# Designing a nanobody against a DUF721 domain-containing protein

Target, a DUF721 domain-containing protein from Bacteroidales: MQRKDAQKLSELLPQILADQQLDRRLDETQAAVLWKEIFGEAVARYTTQVYVRAGVLYVSLSSAVLRNELLSCKKSLLHRLNEEMGRLVVKDIILR

Starting nanobody binder, numbered sequentially along the chain: EVQLVESGGGLVQAGGSLRLSCVASGITEPLILQAWYRQPPGNERDWVATILGSLTFYADSVKGRFTVSRDNAKNTLYLQMNSLEPEDTATYYCWDLKYNIWGQGTLVTVSS

Structure prediction before any mutation:
Amino acid sequence: MQRKDAQKLSELLPQILADQQLDRRLDETQAAVLWKEIFGEAVARYTTQVYVRAGVLYVSLSSAVLRNELLSCKKSLLHRLNEEMGRLVVKDIILR
Amino acid sequence: EVQLVESGGGLVQAGGSLRLSCVASGITEPLILQAWYRQPPGNERDWVATILGSLTFYADSVKGRFTVSRDNAKNTLYLQMNSLEPEDTATYYCWDLKYNIWGQGTLVTVSS
Repeated sequence: MQRKDAQKLSELLPQILADQQLDRRLDETQAAVLWKEIFGEAVARYTTQVYVRAGVLYVSLSSAVLRNELLSCKKSLLHRLNEEMGRLVVKDIILR
Repeated sequence: EVQLVESGGGLVQAGGSLRLSCVASGITEPLILQAWYRQPPGNERDWVATILGSLTFYADSVKGRFTVSRDNAKNTLYLQMNSLEPEDTATYYCWDLKYNIWGQGTLVTVSS
């Protein structure tokens, strides 16, 4: 590889980082949408807020009983969500 | 290998009842979140009912007529369908969250 490939990489780096940030934001938005879609209308109806920040999905629920039941299967929720994405996007779920 | 097998579908007259079963095999841990879906002929798959631990949830169109339940000792999910209407005609599928699998479906035909 010639040295001008390294110099071109430094010129492209800001655009590459911006593209990666856009891709990450789209993935995180899709993950939040999928929470409401893949666990059925019942879970969606009791979800008052869902968002992703730094790879963590935060879910606020209006039912403490539902929250406790979902906590008991958190690993399955996480696995299922990332399977729908087709790649590892969410590394943890916080149920509030 | 985990598998879900639905049974209990058939032809029934409007106003009648059916009970669907979904037997899970090959599992090593309790199933917690399962659901029934249905696909009317020529249409998309619709959500019917969900069971999550002790909680049950229903689509508005079946509320009061359908009851979802589970027998954990038999690893069997049930859907009791009462007051059936021709619009309930569909292939009914069970689904499990833990393994993200669907059964093969069981056909319910409701005639007037």

All structures and effects described here came from computer modelling and are plausible but untested predictions.

1. With E29G+G53N, the modelled complex seemed more tightly bound. The starting binder had no reliable placement on the target, whereas here N53, in CDR2, rested against target E69 and hydrogen-bonded to it. An amide can donate a hydrogen bond to a carboxylate, which glycine has no side chain to do. G29, in CDR1, made no lasting contact, but the two effects were not separated. This design became the running best.

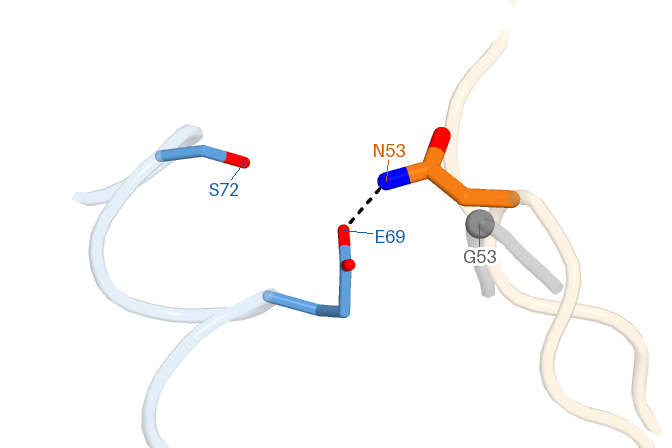
G53N beside target E69 and S72, with the old residue gray, the new one orange and target residues blue. These views use one predicted model apiece and draw its polar contacts as dashes; the text follows the consensus of the predictions, so the two can differ.

2. Given L97R+N100P, the binder was predicted to bind far worse. In CDR3, L97 had leaned on target F39 and N100 had hydrogen-bonded to target R80, but the variant could not be placed with confidence. Arginine probably suited neither the greasy phenyl ring nor the nearby positive charge, and proline lacked the amide side chain. Both mutations were dropped.

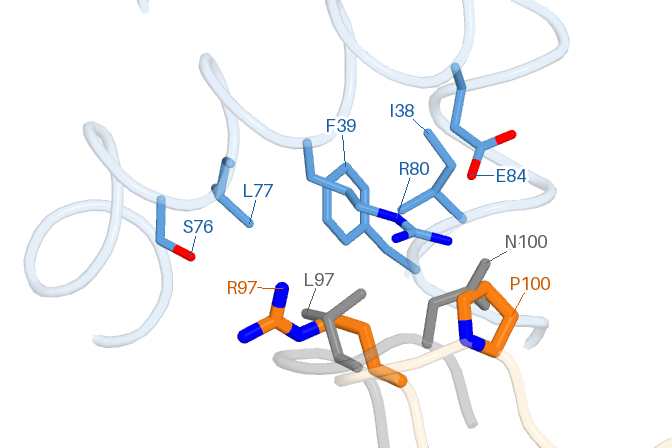
L97R+N100P near target I38, F39, L77 and R80.

3. Relative to the running best, K98D was predicted to bind worse. K98, in CDR3, had only grazed target R80. Aspartate might have paired with that arginine, yet the binder's placement became uncertain. So faint an original contact did not explain the decline, and lysine stayed.

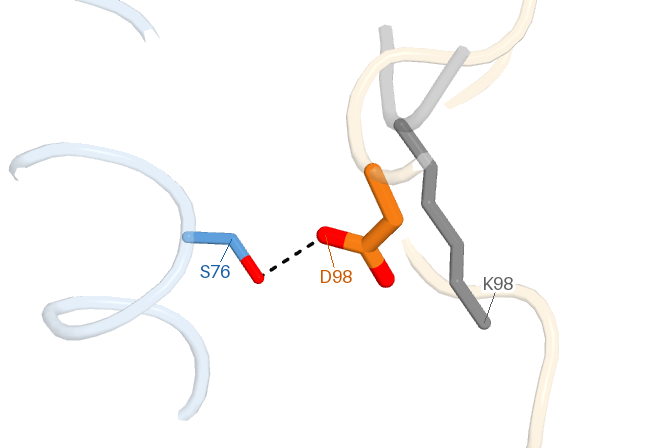
K98D beside target S76.

4. The binder was changed by I32F+L52I+L97V, and the predicted outcome was an improvement. In CDR1, I32 had touched only target C73, while the broader F32 ring also covered target S76 and L77. In CDR2, I52 kept the leucine's contact with target L70 but eased away from E69. V97 stayed on target F39 and added a backbone hydrogen bond to R80, and binder W95 gained contact with target I38. Nonpolar groups seemed to fit these helical surfaces more fully, and all three mutations were carried forward.

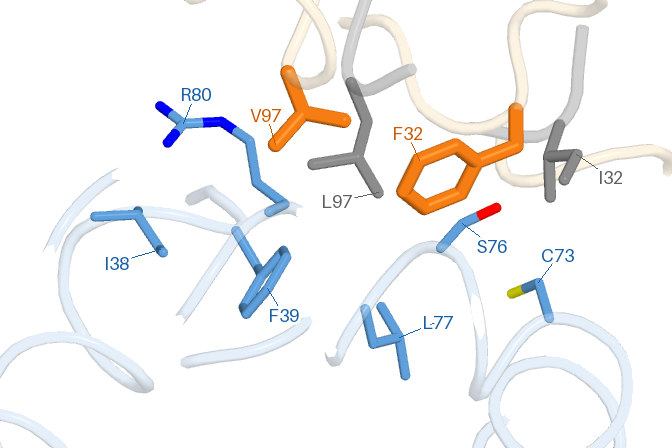
L97V and I32F among target F39, C73, S76, L77 and R80.

5. Under F57L, the computed affinity moved upward. F57, in CDR2, had lain against target A42, Y46 and L66, and leucine kept only the first two. The contacts alone did not account for the gain, though a smaller, flexible hydrophobic side chain may have sat more comfortably there. L57 joined the running best.

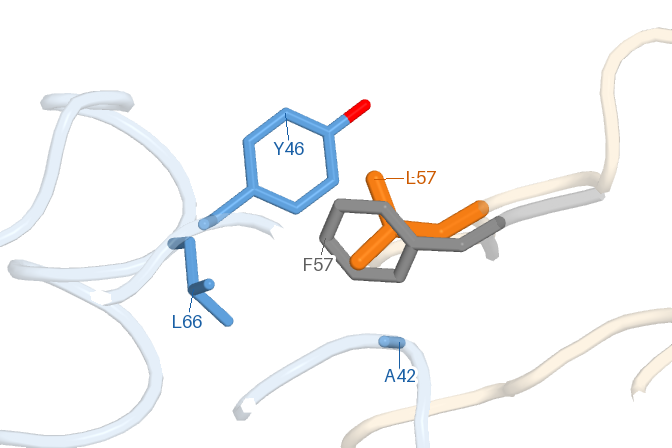
F57L near target A42, Y46 and L66.

6. When L33F was made, the binder was expected to bind about equally well. L33, in CDR1, had scarcely reached target F39 and V43, whereas phenylalanine pressed against both and against L77. Binder N100 gained contact with target R80, but binder I52 lost target L70. The gains and the loss may have cancelled, and the running best was unchanged.

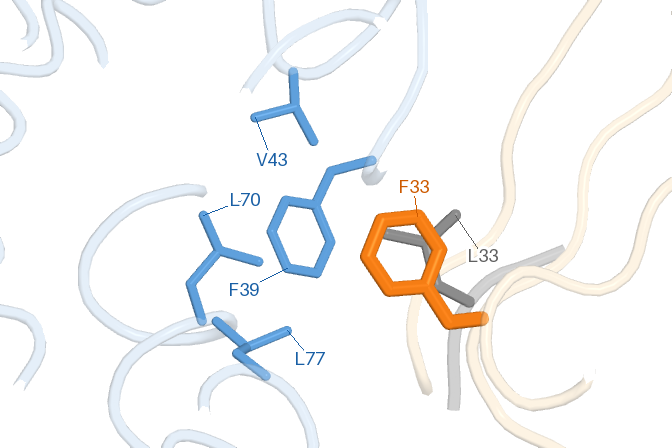
L33F among target F39, V43, L70 and L77.

7. With Y58S, the modelled complex seemed more loosely bound. Neither residue at this CDR2 position touched the target consistently, and binder V97 even gained contact with target R80, so the interface offered no explanation. Tyrosine may have supported the binder's own structure, and it was retained.

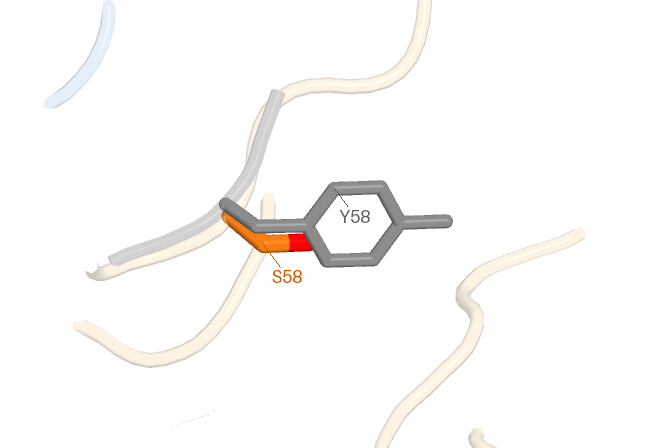
Y58S, with no target residue close enough to draw.

8. Given L33V+I52V+L55F, the binder was predicted to bind far worse. V33, like the leucine before it, only brushed the target. V52 traded target L70 for L66, and F55, in CDR2, kept target V65 and L66 but lost E69. Binder S54 gained a hydrogen bond to target E69, while framework Y37 lost one to the backbone of target E41. Two smaller side chains and one larger may have reseated the binder poorly, despite all being hydrophobic. None was kept.

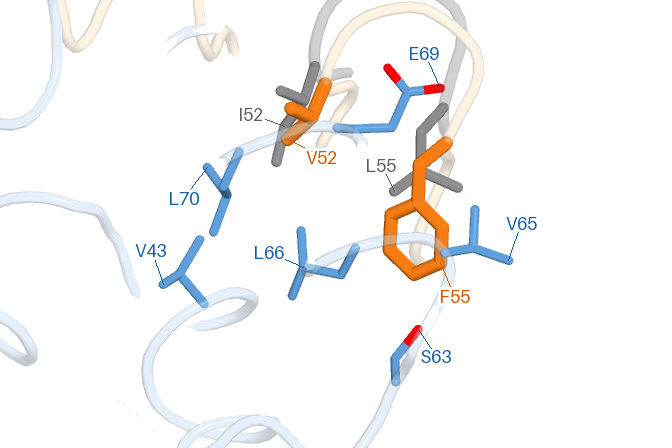
L55F and I52V near target V65, L66, E69 and L70.

9. Relative to the running best, I52L+L57F was expected to bind worse. Both mutations restored starting residues. L52 touched target E69 and L70, as isoleucine did in the running best, and F57 regained target L66. The decline agreed with design 5, where that extra contact had brought no advantage. I52 and L57 remained.

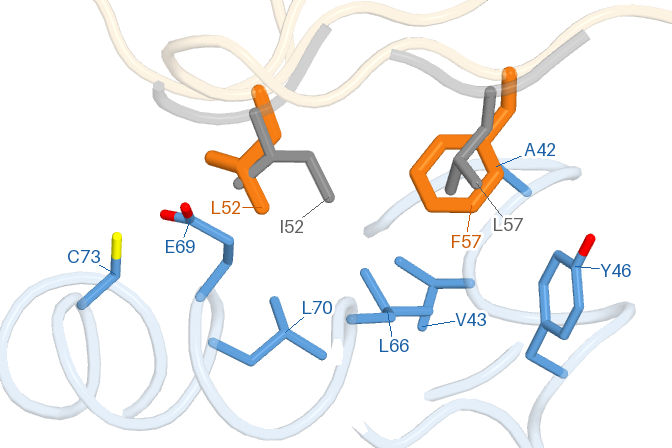
I52L+L57F near target A42, Y46, L66, E69 and L70.

10. The binder was changed by I52L alone, and the predicted outcome was a decline. Both isomers lay against target E69 and L70, and binder F32 even gained target F39, so lost contacts were not the explanation. Isoleucine branches closer to the backbone, which may have suited this spot or steadied the loop. It was kept, and the comparison suggested that L52I had contributed to design 4.

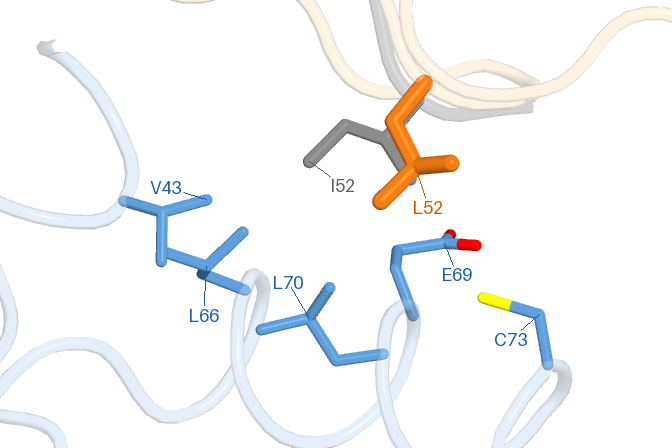
I52L near target L66, E69 and L70.

11. Under T50N+I52R+V97P, the computed affinity moved sharply downward. T50, in CDR2, had rested on target A42, I52 on target E69 and L70, and V97 on target F39. The variant had no trustworthy binding position. Polar groups probably fitted the nonpolar surfaces badly, and proline may have distorted the backbone that bonded to target R80. The blame could not be divided, and all three were discarded.

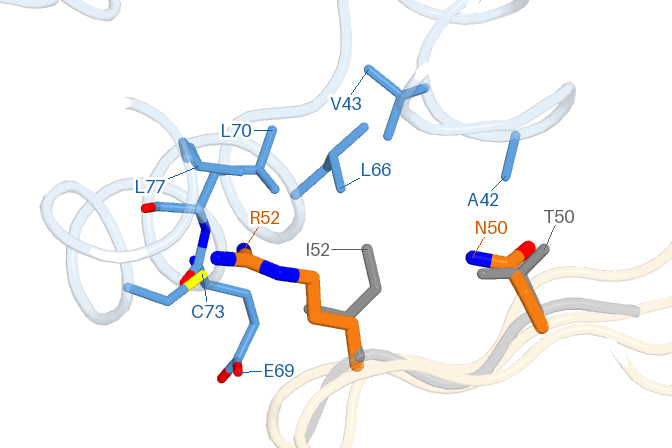
I52R and T50N laid onto the running best's pose, near target A42, E69 and L70.

12. When N53K+V97W was made, the binder was expected to bind far worse. K53 replaced the asparagine's hydrogen bond to target E69 with a salt bridge and also bonded to target S72. W97 kept the valine's contacts, spread onto target S76, L77 and R80, and hydrogen-bonded to the backbone of target I38. However, binder F32 lost target S76 and binder I52 lost target L70. The larger side chains may have displaced their neighbours, so that added contacts did not mean a better fit. The pair was dropped.

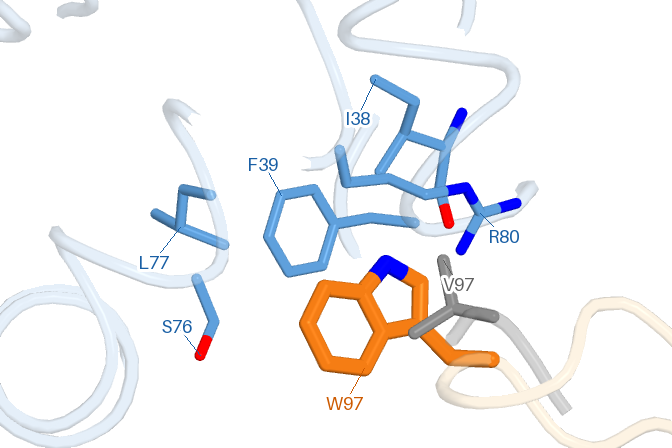
V97W among target I38, F39, S76, L77 and R80.

13. With F32P+L33T+L55I, the modelled complex seemed far more loosely bound. F32 had covered target C73, S76 and L77, L33 had skimmed target F39 and V43, and L55 had lain on target V65, L66 and E69. No dependable arrangement remained. Losing the ring and constraining CDR1 with proline was one plausible cause, though it was not isolated. The running best stood.

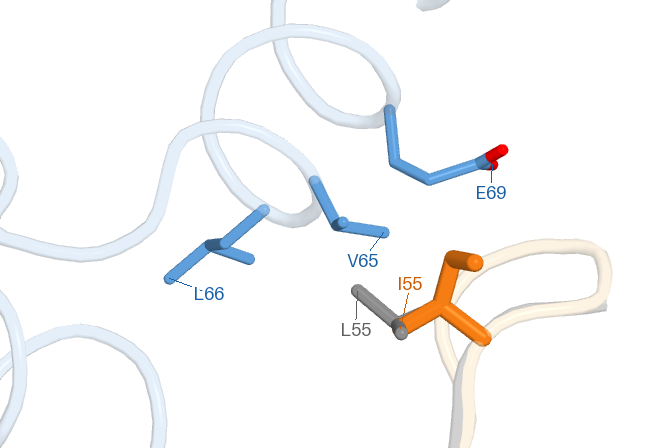
L55I laid onto the running best's pose, beside target V65, L66 and E69.

14. Given P30N+L33F+K98L, the binder was predicted to bind better. Position 30, in CDR1, had no stable contact before or after. F33 again settled against target F39, V43 and L77. Where K98 had only grazed target R80 and E83, L98 lay against S76 and R80, plausibly using the nonpolar stem of the arginine. Binder N100 also gained target R80, while F32 lost target S76 and I52 lost target L70. Because L33F alone had been neutral, the gain probably required at least one of the other mutations. All three entered the running best.

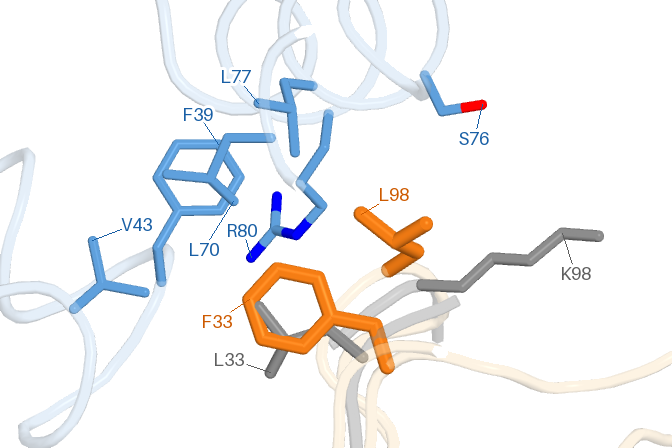
L33F and K98L near target F39, V43, S76, L77 and R80.

15. Relative to the running best, T50N+L57G+W95A was predicted to bind far worse. W95, in CDR3, had spanned target I38, F39 and G40, and alanine held none of them. N50 and G57 kept only a faint hold on target A42, and the contact with Y46 vanished. Binder F33, Y37 and W47 also lost contacts. Binder D60 gained a salt bridge to target R45, but binder K63 brought a like charge close to it. Removing so much nonpolar surface probably undermined the interface, and nothing was carried forward.

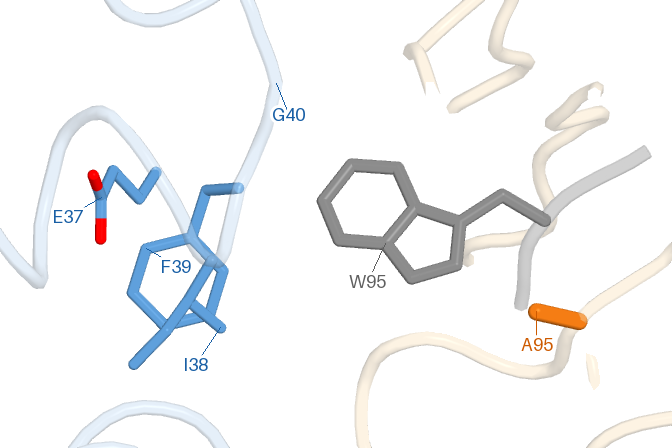
W95A beside target E37, I38, F39 and G40.

16. The binder was changed by F33L+L57F, and the predicted outcome was a decline. In place of the ring's contacts with target F39, V43 and L77, L33 just reached F39. F57 touched target A42 and Y46, as leucine had. In CDR3, W95 lost target F39 and L98 moved from target R80 to F39. Phenylalanine at 57 had already fared worse than leucine, so the cost of F33L itself remained unclear. Both mutations were dropped.

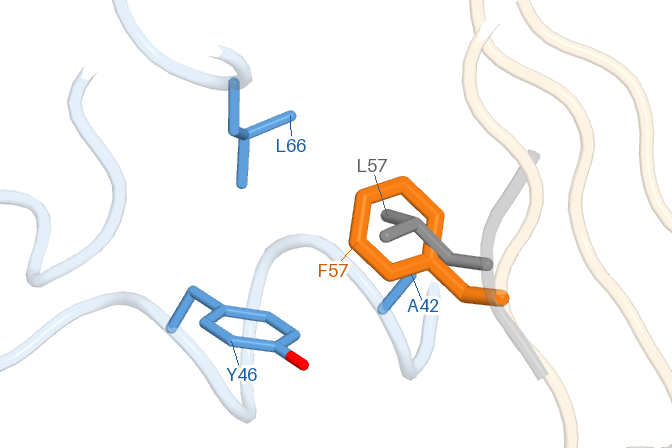
L57F near target A42, Y46 and L66.

17. Under F33L+I52L+N53G, the computed affinity fell steeply. L33 again hardly met target F39, and G53 lost the hydrogen bond to target E69. L52 touched target L66, E69 and L70 more firmly than isoleucine had, and binder S54 and N100 gained hydrogen bonds to target E69 and R80, respectively. These additions apparently could not make up for the three reversions, and the running best was retained.

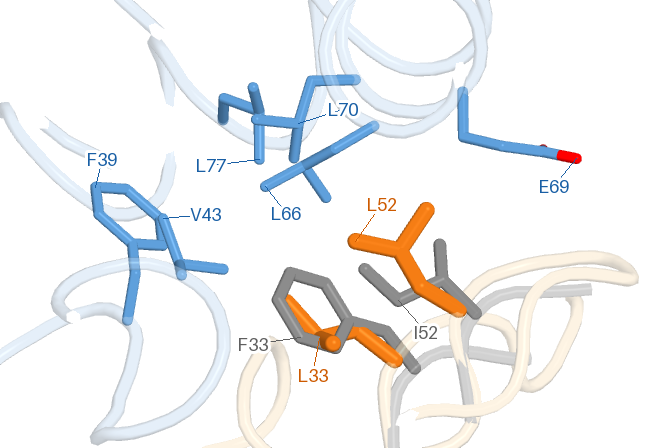
I52L and F33L among target F39, V43, L66, E69, L70 and L77.

18. When F32P+S54F was made, the binder was expected to bind far worse. It also shifted on the target. Position 32 went from resting on target C73 to brushing A42. S54, in CDR2, had been at the edge of target E69, whereas F54 lay on target L9 and I38. Binder L98 lost target R80. Removing one aromatic ring and adding another elsewhere may have favored a different, poorer arrangement. Neither mutation was kept.

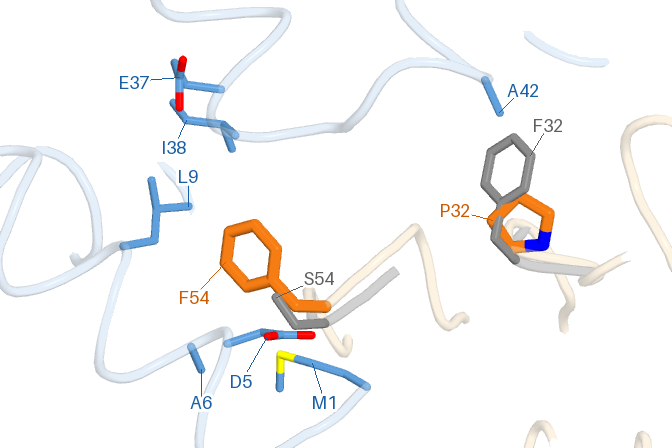
S54F and F32P, with the old binder laid onto the new pose, near target L9, I38 and A42.

19. With I52K+L57I, the modelled complex seemed far more loosely bound. I52 had lightly touched target V43, L66, E69 and L70, while K52 lay along E69 and hydrogen-bonded to target S72. I57 left target A42 and Y46 for V65, and binder F33 lost target F39, V43 and L77. A charge beside this nonpolar patch, or altered branching at 57, may have pulled the binder out of register. Both were discarded.

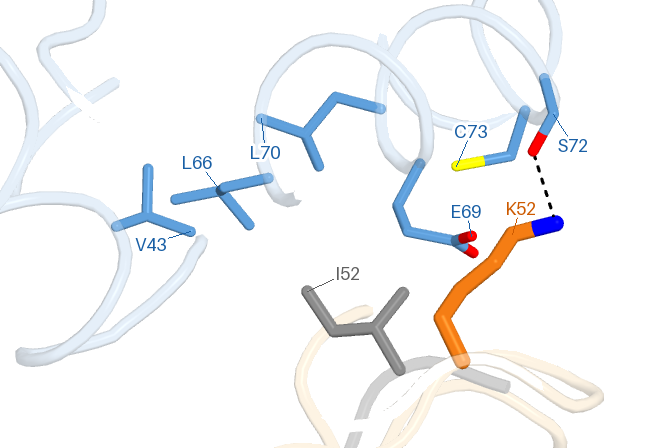
I52K near target V43, L66, E69, L70 and S72.

The best design overall was design 14, which was predicted to bind far better than the start and had a confidently modelled interface. It carried E29G+P30N+I32F+L33F+L52I+G53N+F57L+L97V+K98L.

Final sequence: EVQLVESGGGLVQAGGSLRLSCVASGITGNLFFQAWYRQPPGNERDWVATIINSLTLYADSVKGRFTVSRDNAKNTLYLQMNSLEPEDTATYYCWDVLYNIWGQGTLVTVSS

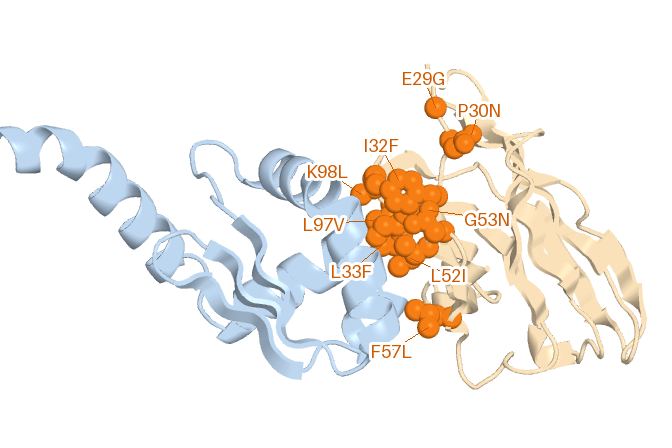
The whole final complex, with the target pale blue, the binder pale orange and side chains that differ from the start as orange spheres.

The predictions favored a binder that covered the target's largely helical, nonpolar face with well-fitted hydrophobic side chains. Aromatic residues carried one part: F32 on target C73, F33 on target F39, V43 and L77, and W95 on target I38, F39 and G40. Smaller aliphatic residues carried another: V97 on target F39, L98 on target S76 and R80, L55 on target V65, L66 and E69, and L57 on target A42 and Y46. Binder T50 and framework W47 also covered target A42, and N100 rested on target R80. Hydrogen bonds ran from N53 to target E69, from the V97 backbone to target R80, and from Y37 to the backbone of target E41.

Single mutations gave the clearest predicted preferences: isoleucine over leucine at binder position 52, leucine over phenylalanine at 57, tyrosine over serine at 58, and no aspartate at 98. Combined mutations argued less directly against positive charge at 52, 53 or 97, proline at 32, 97 or 100, added bulk at 54, 55 or 97, and cutting back W95 or L57. Extra contacts, even salt bridges, did not reliably improve predicted binding, especially when existing hydrophobic contacts were lost alongside them.